Editing a nanobody against the bacterial protein GX595_14800

The target is GX595_14800, a bacterial UPF0235 protein, or possibly one domain of it.

Target sequence: MAVHAEGTVLCLRLQPRARQTAVVGMVGERLKIAVQAPPVDGKANAELCRFLAEKAGVPRSAVCILQGETGRDKRVLVRGCDPATLRRHLGV

The binder is a 123-residue nanobody, starting from: QVQLQESGGGLVQPGGSLRLSCAASGDTSNIKYMGWYRQAPGHQRELVAVKYSNGATRYTESVKGRFTISRDNARKMVYLQMNSLKPEDTAVYYCNALKLKRVGDDGVQYMYWGQGTQVTVSS

Computed backbone of the complex, before any changes:
Amino acid sequence: MAVHAEGTVLCLRLQPRARQTAVVGMVGERLKIAVQAPPVDGKANAELCRFLAEKAGVPRSAVCILQGETGRDKRVLVRGCDPATLRRHLGV
Amino acid sequence: QVQLQESGGGLVQPGGSLRLSCAASGDTSNIKYMGWYRQAPGHQRELVAVKYSNGATRYTESVKGRFTISRDNARKMVYLQMNSLKPEDTAVYYCNALKLKRVGDDGVQYMYWGQGTQVTVSS
């Protein structure tokens, strides 16, 4: 979605309590991602970061939430993966 | 959550010095590092310096030898001493902190940001 000096920044809309963690599509300029986790105690955030690390082929420590700790709209940094590669692996 | 408040920005002539300060408050447990990023008009926000909890430091190449990051853990403060300032250093400077929050056997990394302080190096 955007280039960062350390990797790729994704602007996301999170949908918790899904049956399956997956990219759902676009909501405006945000990539909508469903996660198989409740929206409590950071569980949805942890599942989101696990999913993004898996898709980007990077360790979990390469993923951090830049904005939106407690909201559905988030900005997430994925280090070690350029935007084109990440877009391809996410199917967008 | 962690709140960060910067101070010390301003206008300075080339070759001058400034000292930026950042106070951390709120839940400051498990901070992995504190540091400074900057953003000039038309540019992406870039790392300037970080001070890790183990005492290690990291600087972007363009500021090595001119900038020094230091930390006062008792006061929850981080400082950036900026010497030999150049027009290229003009930017909004942001204090930031990286915090790890545990979720079961996992962790999620969160970055927290201050509001920024303007540094302008101009004659």

The target's site centers on a strand running from Val63 to Gln67, with helical surface around Asn45 and Arg60, loops carrying Glu6 and Glu69, and Arg79 on another strand. Numbering is sequential along each chain and follows no antibody scheme. All structures and effects on binding here are a prediction model's estimates, not measurements. Each trial edits the binder and is compared with the parent sequence, the best design so far.

1. Carrying Tyr33Leu/Tyr110Leu, the binder is predicted to attach less firmly. In CDR3, Leu110 still lies against the target's Ile65 and Glu69 but cannot make tyrosine's hydrogen bond to Asn45. In CDR1, position 33 gives up a faint touch on the target's Arg79. The binder's Gly107 gains a backbone hydrogen bond to Arg60, while its Gln109 loses one to Val63.

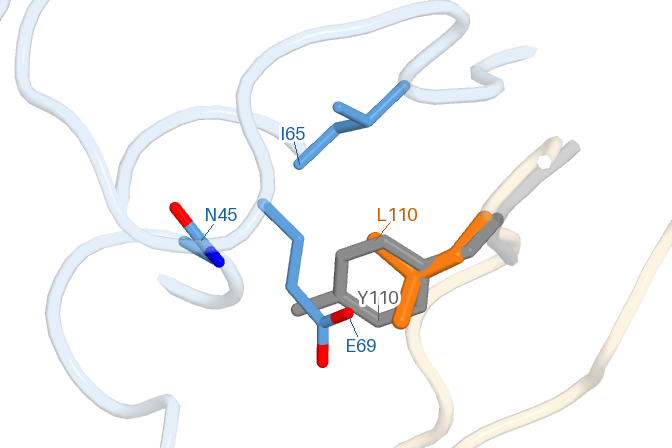
Tyr110Leu, with the old side chain gray, the new one orange, and the target's Asn45, Ile65 and Glu69 blue. Throughout, dashed lines are the polar contacts of just the one model drawn; some don't hold up in repeat predictions, and the text doesn't count them.

2. Arg58Asn/Gln109Gly seems, in the model, to hurt binding badly, leaving no reliable placement for the nanobody. Arg58, in CDR2, only grazes the target's Glu6, whereas Gln109 hydrogen-bonds to the backbone of the target's Ser61, Val63 and Ile65. Stripping away that glutamine's side chain is the likelier cause.

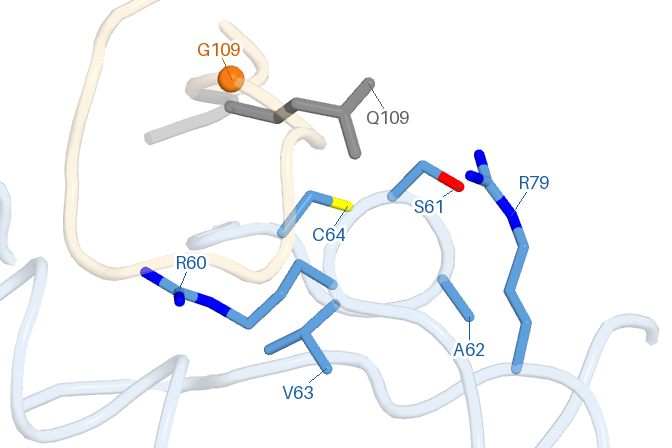
Gln109Gly overlaid on the parent's pose, beside target residues Arg60 through Cys64.

3. By the model's reckoning, the Tyr33Glu/Tyr112Phe variant is a stronger binder and becomes the parent sequence. Glu33 turns a glancing contact with the target's Arg79 into a salt bridge, while Phe112 surrenders a hydrogen bond to the target's Glu69. The new charge pair plausibly outweighs that loss, though neither edit is tested alone.

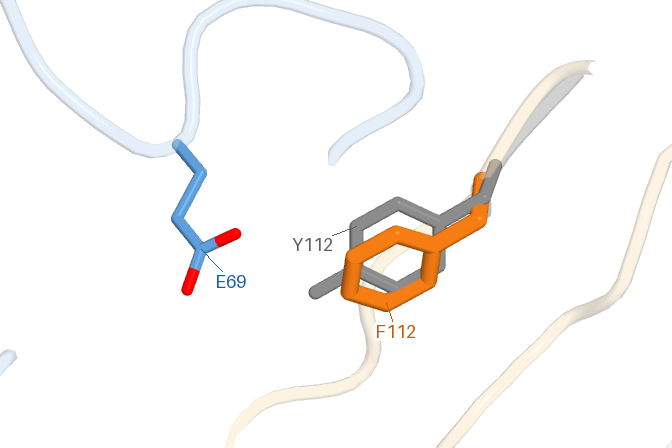
Tyr112Phe beside the target's Glu69.

4. With Leu98Phe/Val108Gly, the binder is expected to hold far less firmly, and its position becomes uncertain. In the parent's CDR3, Leu98 rests on the target's Cys64, and Val108 nestles among Asn45, Ala46 and Ile65. Glycine probably leaves that space empty and loosens the loop.

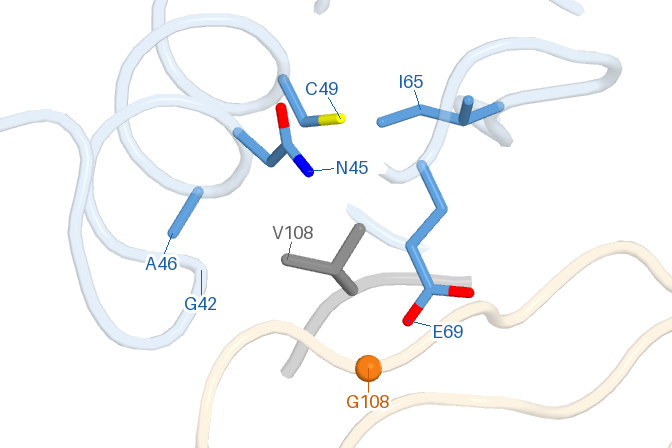
Val108Gly overlaid on the parent's pose, near the target's Asn45, Ala46 and Ile65.

5. Carrying Glu33Ser/Arg58Asp, the binder is predicted to attach much more weakly, with no dependable pose. Serine cannot keep the salt bridge to the target's Arg79. Arg58 now leans on the target's Glu6, so aspartate there may add repulsion.

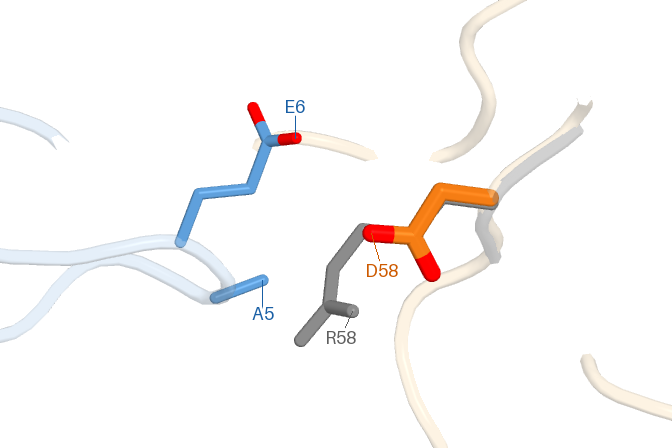
Arg58Asp overlaid on the parent's pose, near the target's Ala5 and Glu6.

6. Leu98Tyr/Tyr110Arg appears very damaging to modelled binding, and no clear complex emerges. Arginine might pair with the target's Glu69, but it lacks the ring that lies on Ile65 and presents a hydroxyl to Asn45. Tyr98 also brings extra bulk to the target's Cys64.

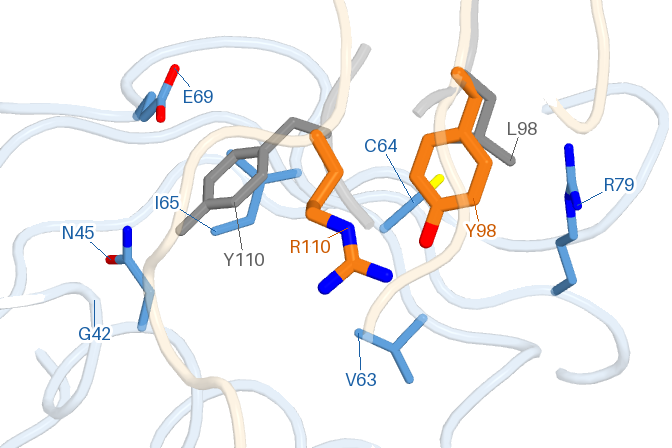
Leu98Tyr/Tyr110Arg overlaid on the parent's pose, near the target's Asn45, Cys64, Ile65 and Glu69.

7. The model rates the Arg58Phe/Lys101Arg/Val103Gln variant a stronger binder, making it the parent sequence. Phe58 settles on the target's Ala5, and the binder's framework Leu47 picks up Glu6. In CDR3, Arg101 preserves the salt bridge to the target's Glu69, while Gln103 keeps Gly42 but loses Lys43 and Ala46. The gain may come from the new packing at the target's N-terminal end.

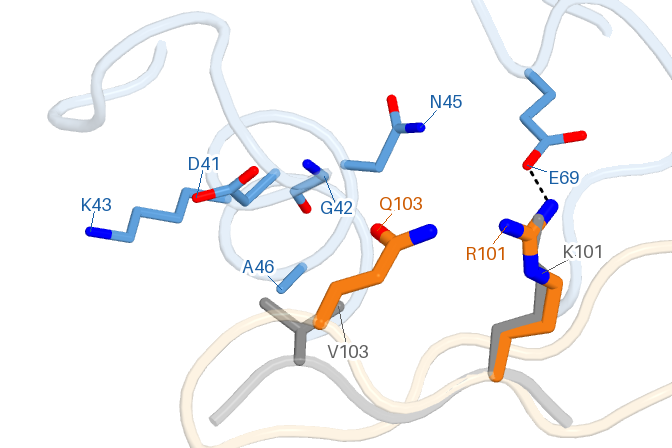
Lys101Arg/Val103Gln near the target's Gly42, Lys43, Ala46 and Glu69.

8. With Gln109Thr/Tyr110Asn, the predicted hold is far weaker, and the model cannot place the binder with confidence. Both replacements are polar but shorter, probably too short to reach the target's Ser61 backbone and Asn45 as the originals do.

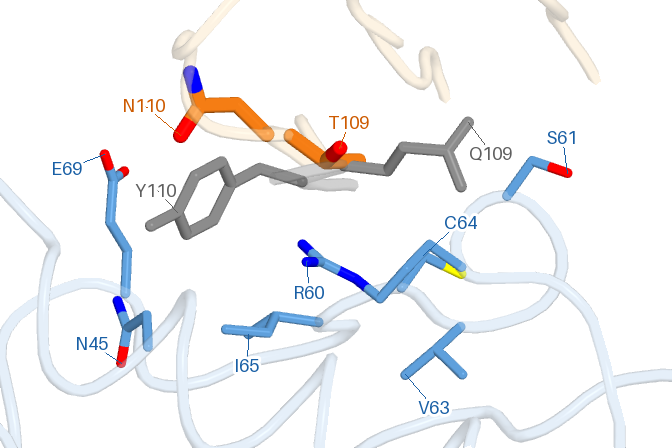
Gln109Thr/Tyr110Asn overlaid on the parent's pose, near the target's Asn45, Ser61, Val63 and Ile65.

9. Carrying Glu33Trp/Val108Asp, the binder is expected to attach far less firmly, without a settled orientation. Tryptophan removes the charge partner of the target's Arg79. Aspartate puts a charge against the target's nonpolar Ala46 and Ile65, where shedding water is likely costly.

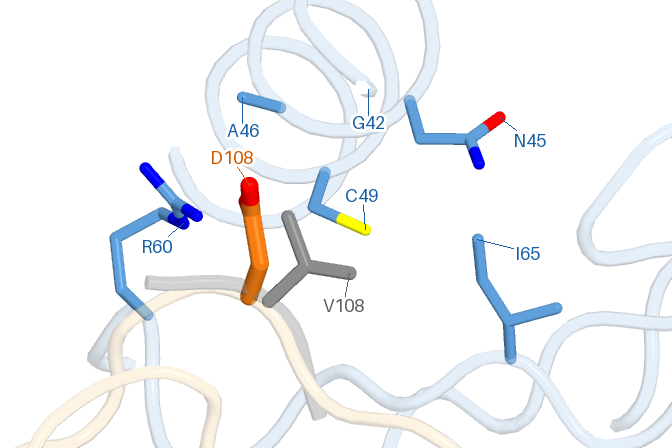
Val108Asp overlaid on the parent's pose, near the target's Asn45, Ala46 and Ile65.

10. Glu33Leu/Leu98Asp/Gln103Val looks very harmful to predicted binding, and the docking is unreliable. The salt bridge to the target's Arg79 goes, and an acid replaces the leucine covering its Cys64. Val103 is an unlikely culprit, since earlier parents carry it.

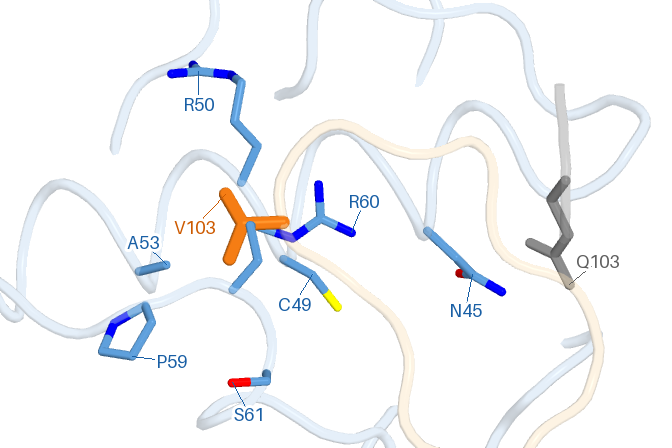
Gln103Val overlaid on the parent's pose, with target residues including Asn45, Cys49 and Arg60.

11. By the model's estimate, the Arg101Lys/Gln103Val variant binds more strongly, so it becomes the parent sequence. Lys101 keeps the salt bridge to the target's Glu69, and Val103 regains Lys43 and Ala46. These reversions leave Arg58Phe as the only difference from the trial 3 design, isolating it as a predicted improvement.

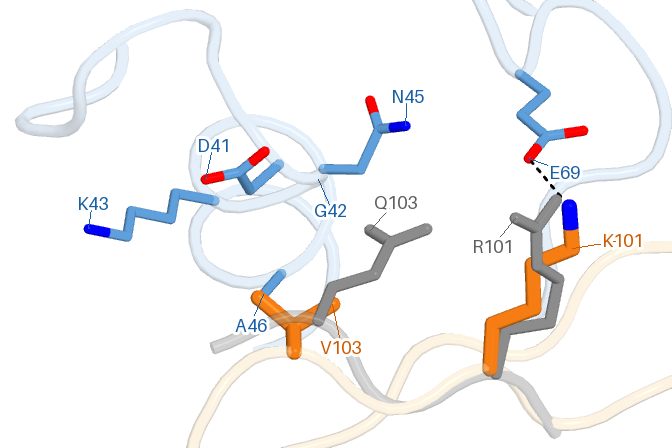
Arg101Lys/Gln103Val near the target's Gly42, Lys43, Ala46 and Glu69.

12. With Tyr52Arg/Leu98Phe, the modelled hold is much weaker. In CDR2, Arg52 trades a hydrogen bond to the target's Glu6 for a salt bridge, but sits near the like-charged Arg79. Phe98 extends beyond Cys64 to Leu66 and Arg79, while the binder's Leu47 loses Ala5 and its Gln109 loses the Val63 hydrogen bond. Repulsion or crowding may outweigh the added contacts.

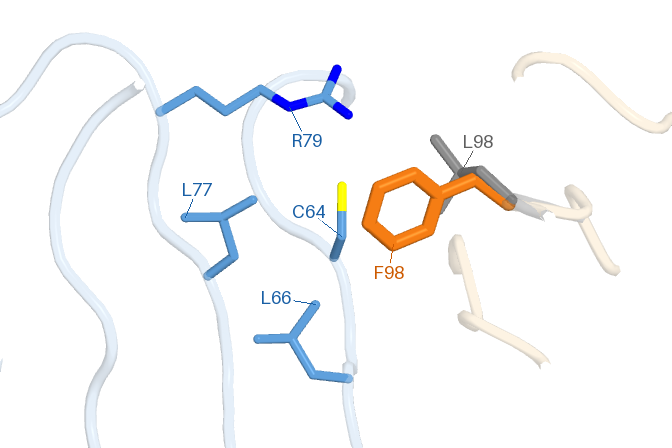
Leu98Phe among the target's Cys64, Leu66, Leu77 and Arg79.

13. Carrying Tyr110Trp/Met111Ser, the binder is predicted to attach much less firmly. Trp110 touches the target's Asn45 without hydrogen-bonding to it, and the binder's Gln109 again loses its bond to Val63. Ser111 retains the backbone pairing with the target's Ile65 and contact with Leu66, though it presumably covers less nonpolar surface than methionine.

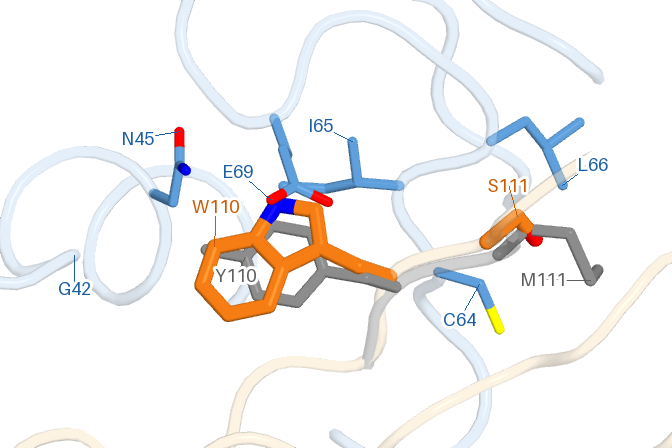
Tyr110Trp/Met111Ser near the target's Asn45, Ile65, Leu66 and Glu69.

14. Gln109Phe/Tyr110Glu/Phe112Pro seems to cut computed binding sharply, leaving no trustworthy complex. Phe109 has no side-chain hydrogen bonds to offer, Glu110 would face the target's like-charged Glu69, and proline may distort the end of CDR3. Any of these could be responsible.

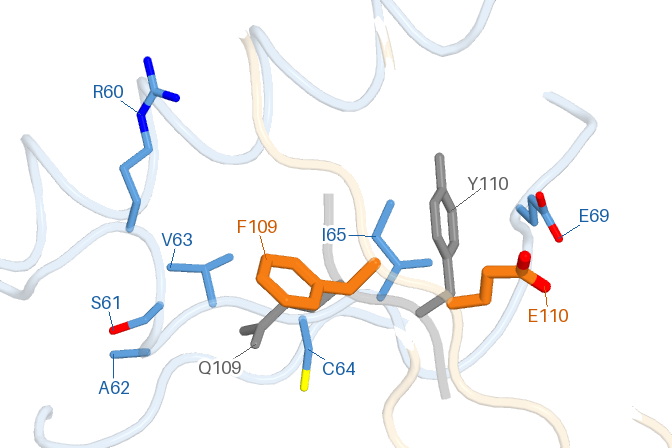
Gln109Phe/Tyr110Glu overlaid on the parent's pose, near target residues Arg60 through Ile65 and Glu69.

15. The model judges the Leu98Gln/Tyr110Arg variant a far weaker binder and finds no convincing pose. As in trial 6, the tyrosine bridging the target's Asn45 and Ile65 is gone, and the leucine on its Cys64 turns more polar. The two effects remain entangled.

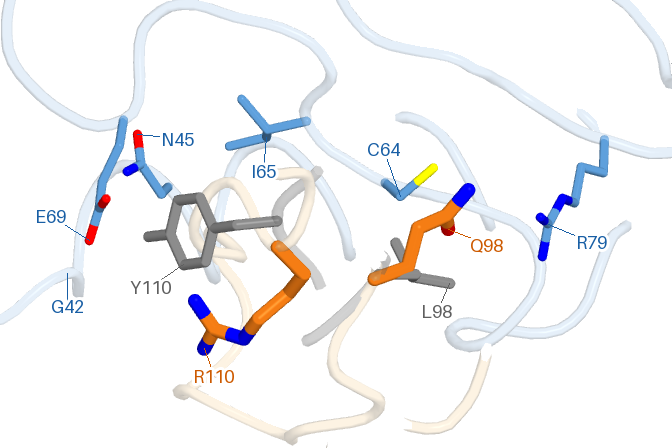
Leu98Gln/Tyr110Arg overlaid on the parent's pose, near the target's Asn45, Cys64, Ile65 and Glu69.

16. With Phe58Tyr/Gln109Asn, the binder is expected to hold far less firmly. Tyr58 makes no lasting contact where phenylalanine covers the target's Ala5, and the binder's Leu47 slips off Glu6. Asn109, one carbon shorter than glutamine, still hydrogen-bonds to the target's Ser61 but misses Val63. Even conservative edits can undo a close fit.

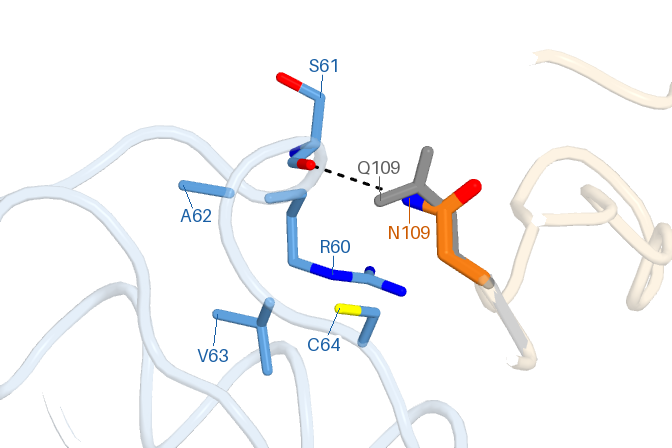
Gln109Asn beside target residues Arg60 through Cys64.

17. Carrying Glu33Tyr/Gln109Ala, the binder is predicted to attach far more weakly, and where it sits is unclear. Tyr33 forfeits the salt bridge to the target's Arg79, but the starting design docks with that tyrosine. This casts suspicion on Ala109, whose methyl cannot hydrogen-bond to the target's backbone.

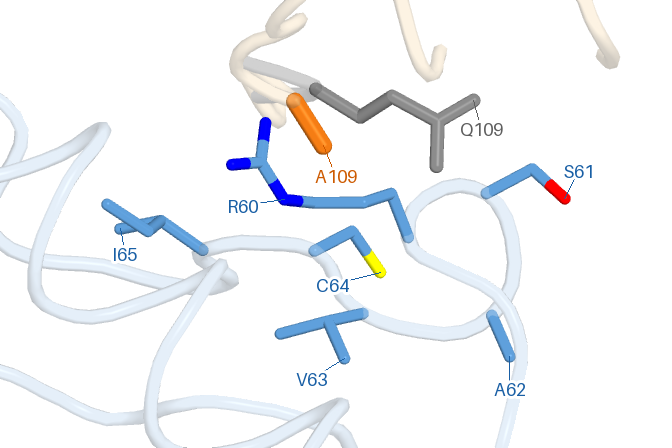
Gln109Ala overlaid on the parent's pose, beside target residues Arg60 through Ile65.

18. Lys101Arg/Met111Leu seems to hurt predicted binding. Arg101 still pairs with the target's Glu69, and Leu111 keeps both the Ile65 backbone bond and the Leu66 contact, so the contacts do not explain the drop.

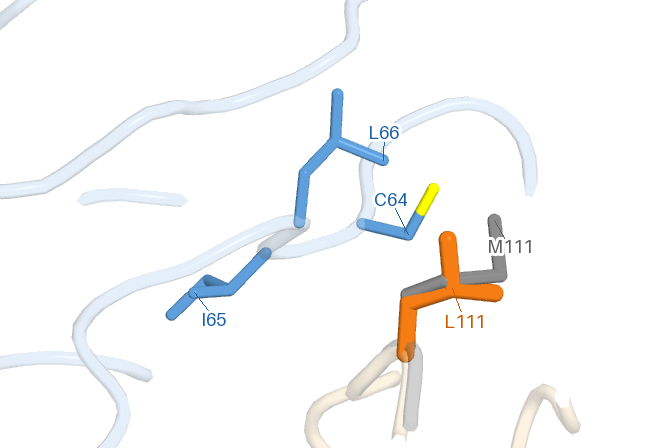
Met111Leu beside the target's Cys64, Ile65 and Leu66.

The best design comes from trial 11 and differs from the start by Tyr33Glu/Arg58Phe/Tyr112Phe. It is predicted to bind far better, with a confidently modelled interface.

Final sequence: QVQLQESGGGLVQPGGSLRLSCAASGDTSNIKEMGWYRQAPGHQRELVAVKYSNGATFYTESVKGRFTISRDNARKMVYLQMNSLKPEDTAVYYCNALKLKRVGDDGVQYMFWGQGTQVTVSS

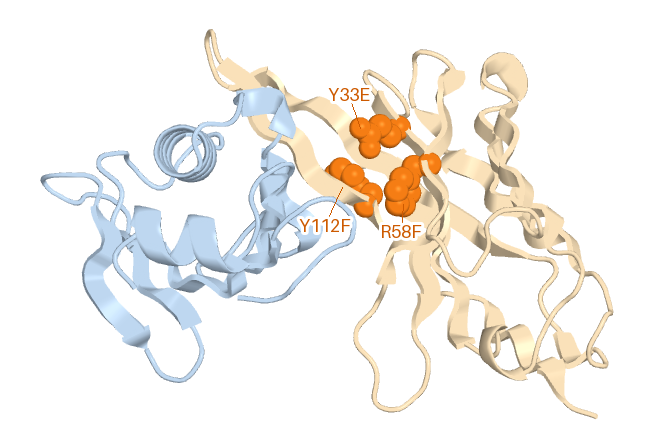
The final complex, with the target pale blue, the binder pale orange, and side chains that differ from the start as orange spheres.

So what does this target want? The predictions favor a CDR3 that pairs with its strand, through backbone hydrogen bonds from the binder's Gln109 and Met111 to the target's Ile65. Glutamine at 109 has the reach to bond with Ser61 and Val63, and tyrosine at 110 combines a ring for Ile65 with a hydroxyl for Asn45. Nonpolar binder side chains fill in around them: Leu98 on Cys64, Val103 and Val108 on Ala46, and Met111 on Leu66.

Farther out, the predictions favor matched charges, with the binder's Glu33, Lys101 and Asp106 facing Arg79, Glu69 and Arg60, respectively. At the target's N-terminal end, they favor the binder's Phe58 on Ala5 and Tyr52 hydrogen-bonded to Glu6.

They argue against replacing the binder's Gln109 or Tyr110, adding bulk or polarity at 98, emptying or charging 108, and placing a positive charge near the target's Arg79. Because these edits come in combinations, each individual warning is an inference.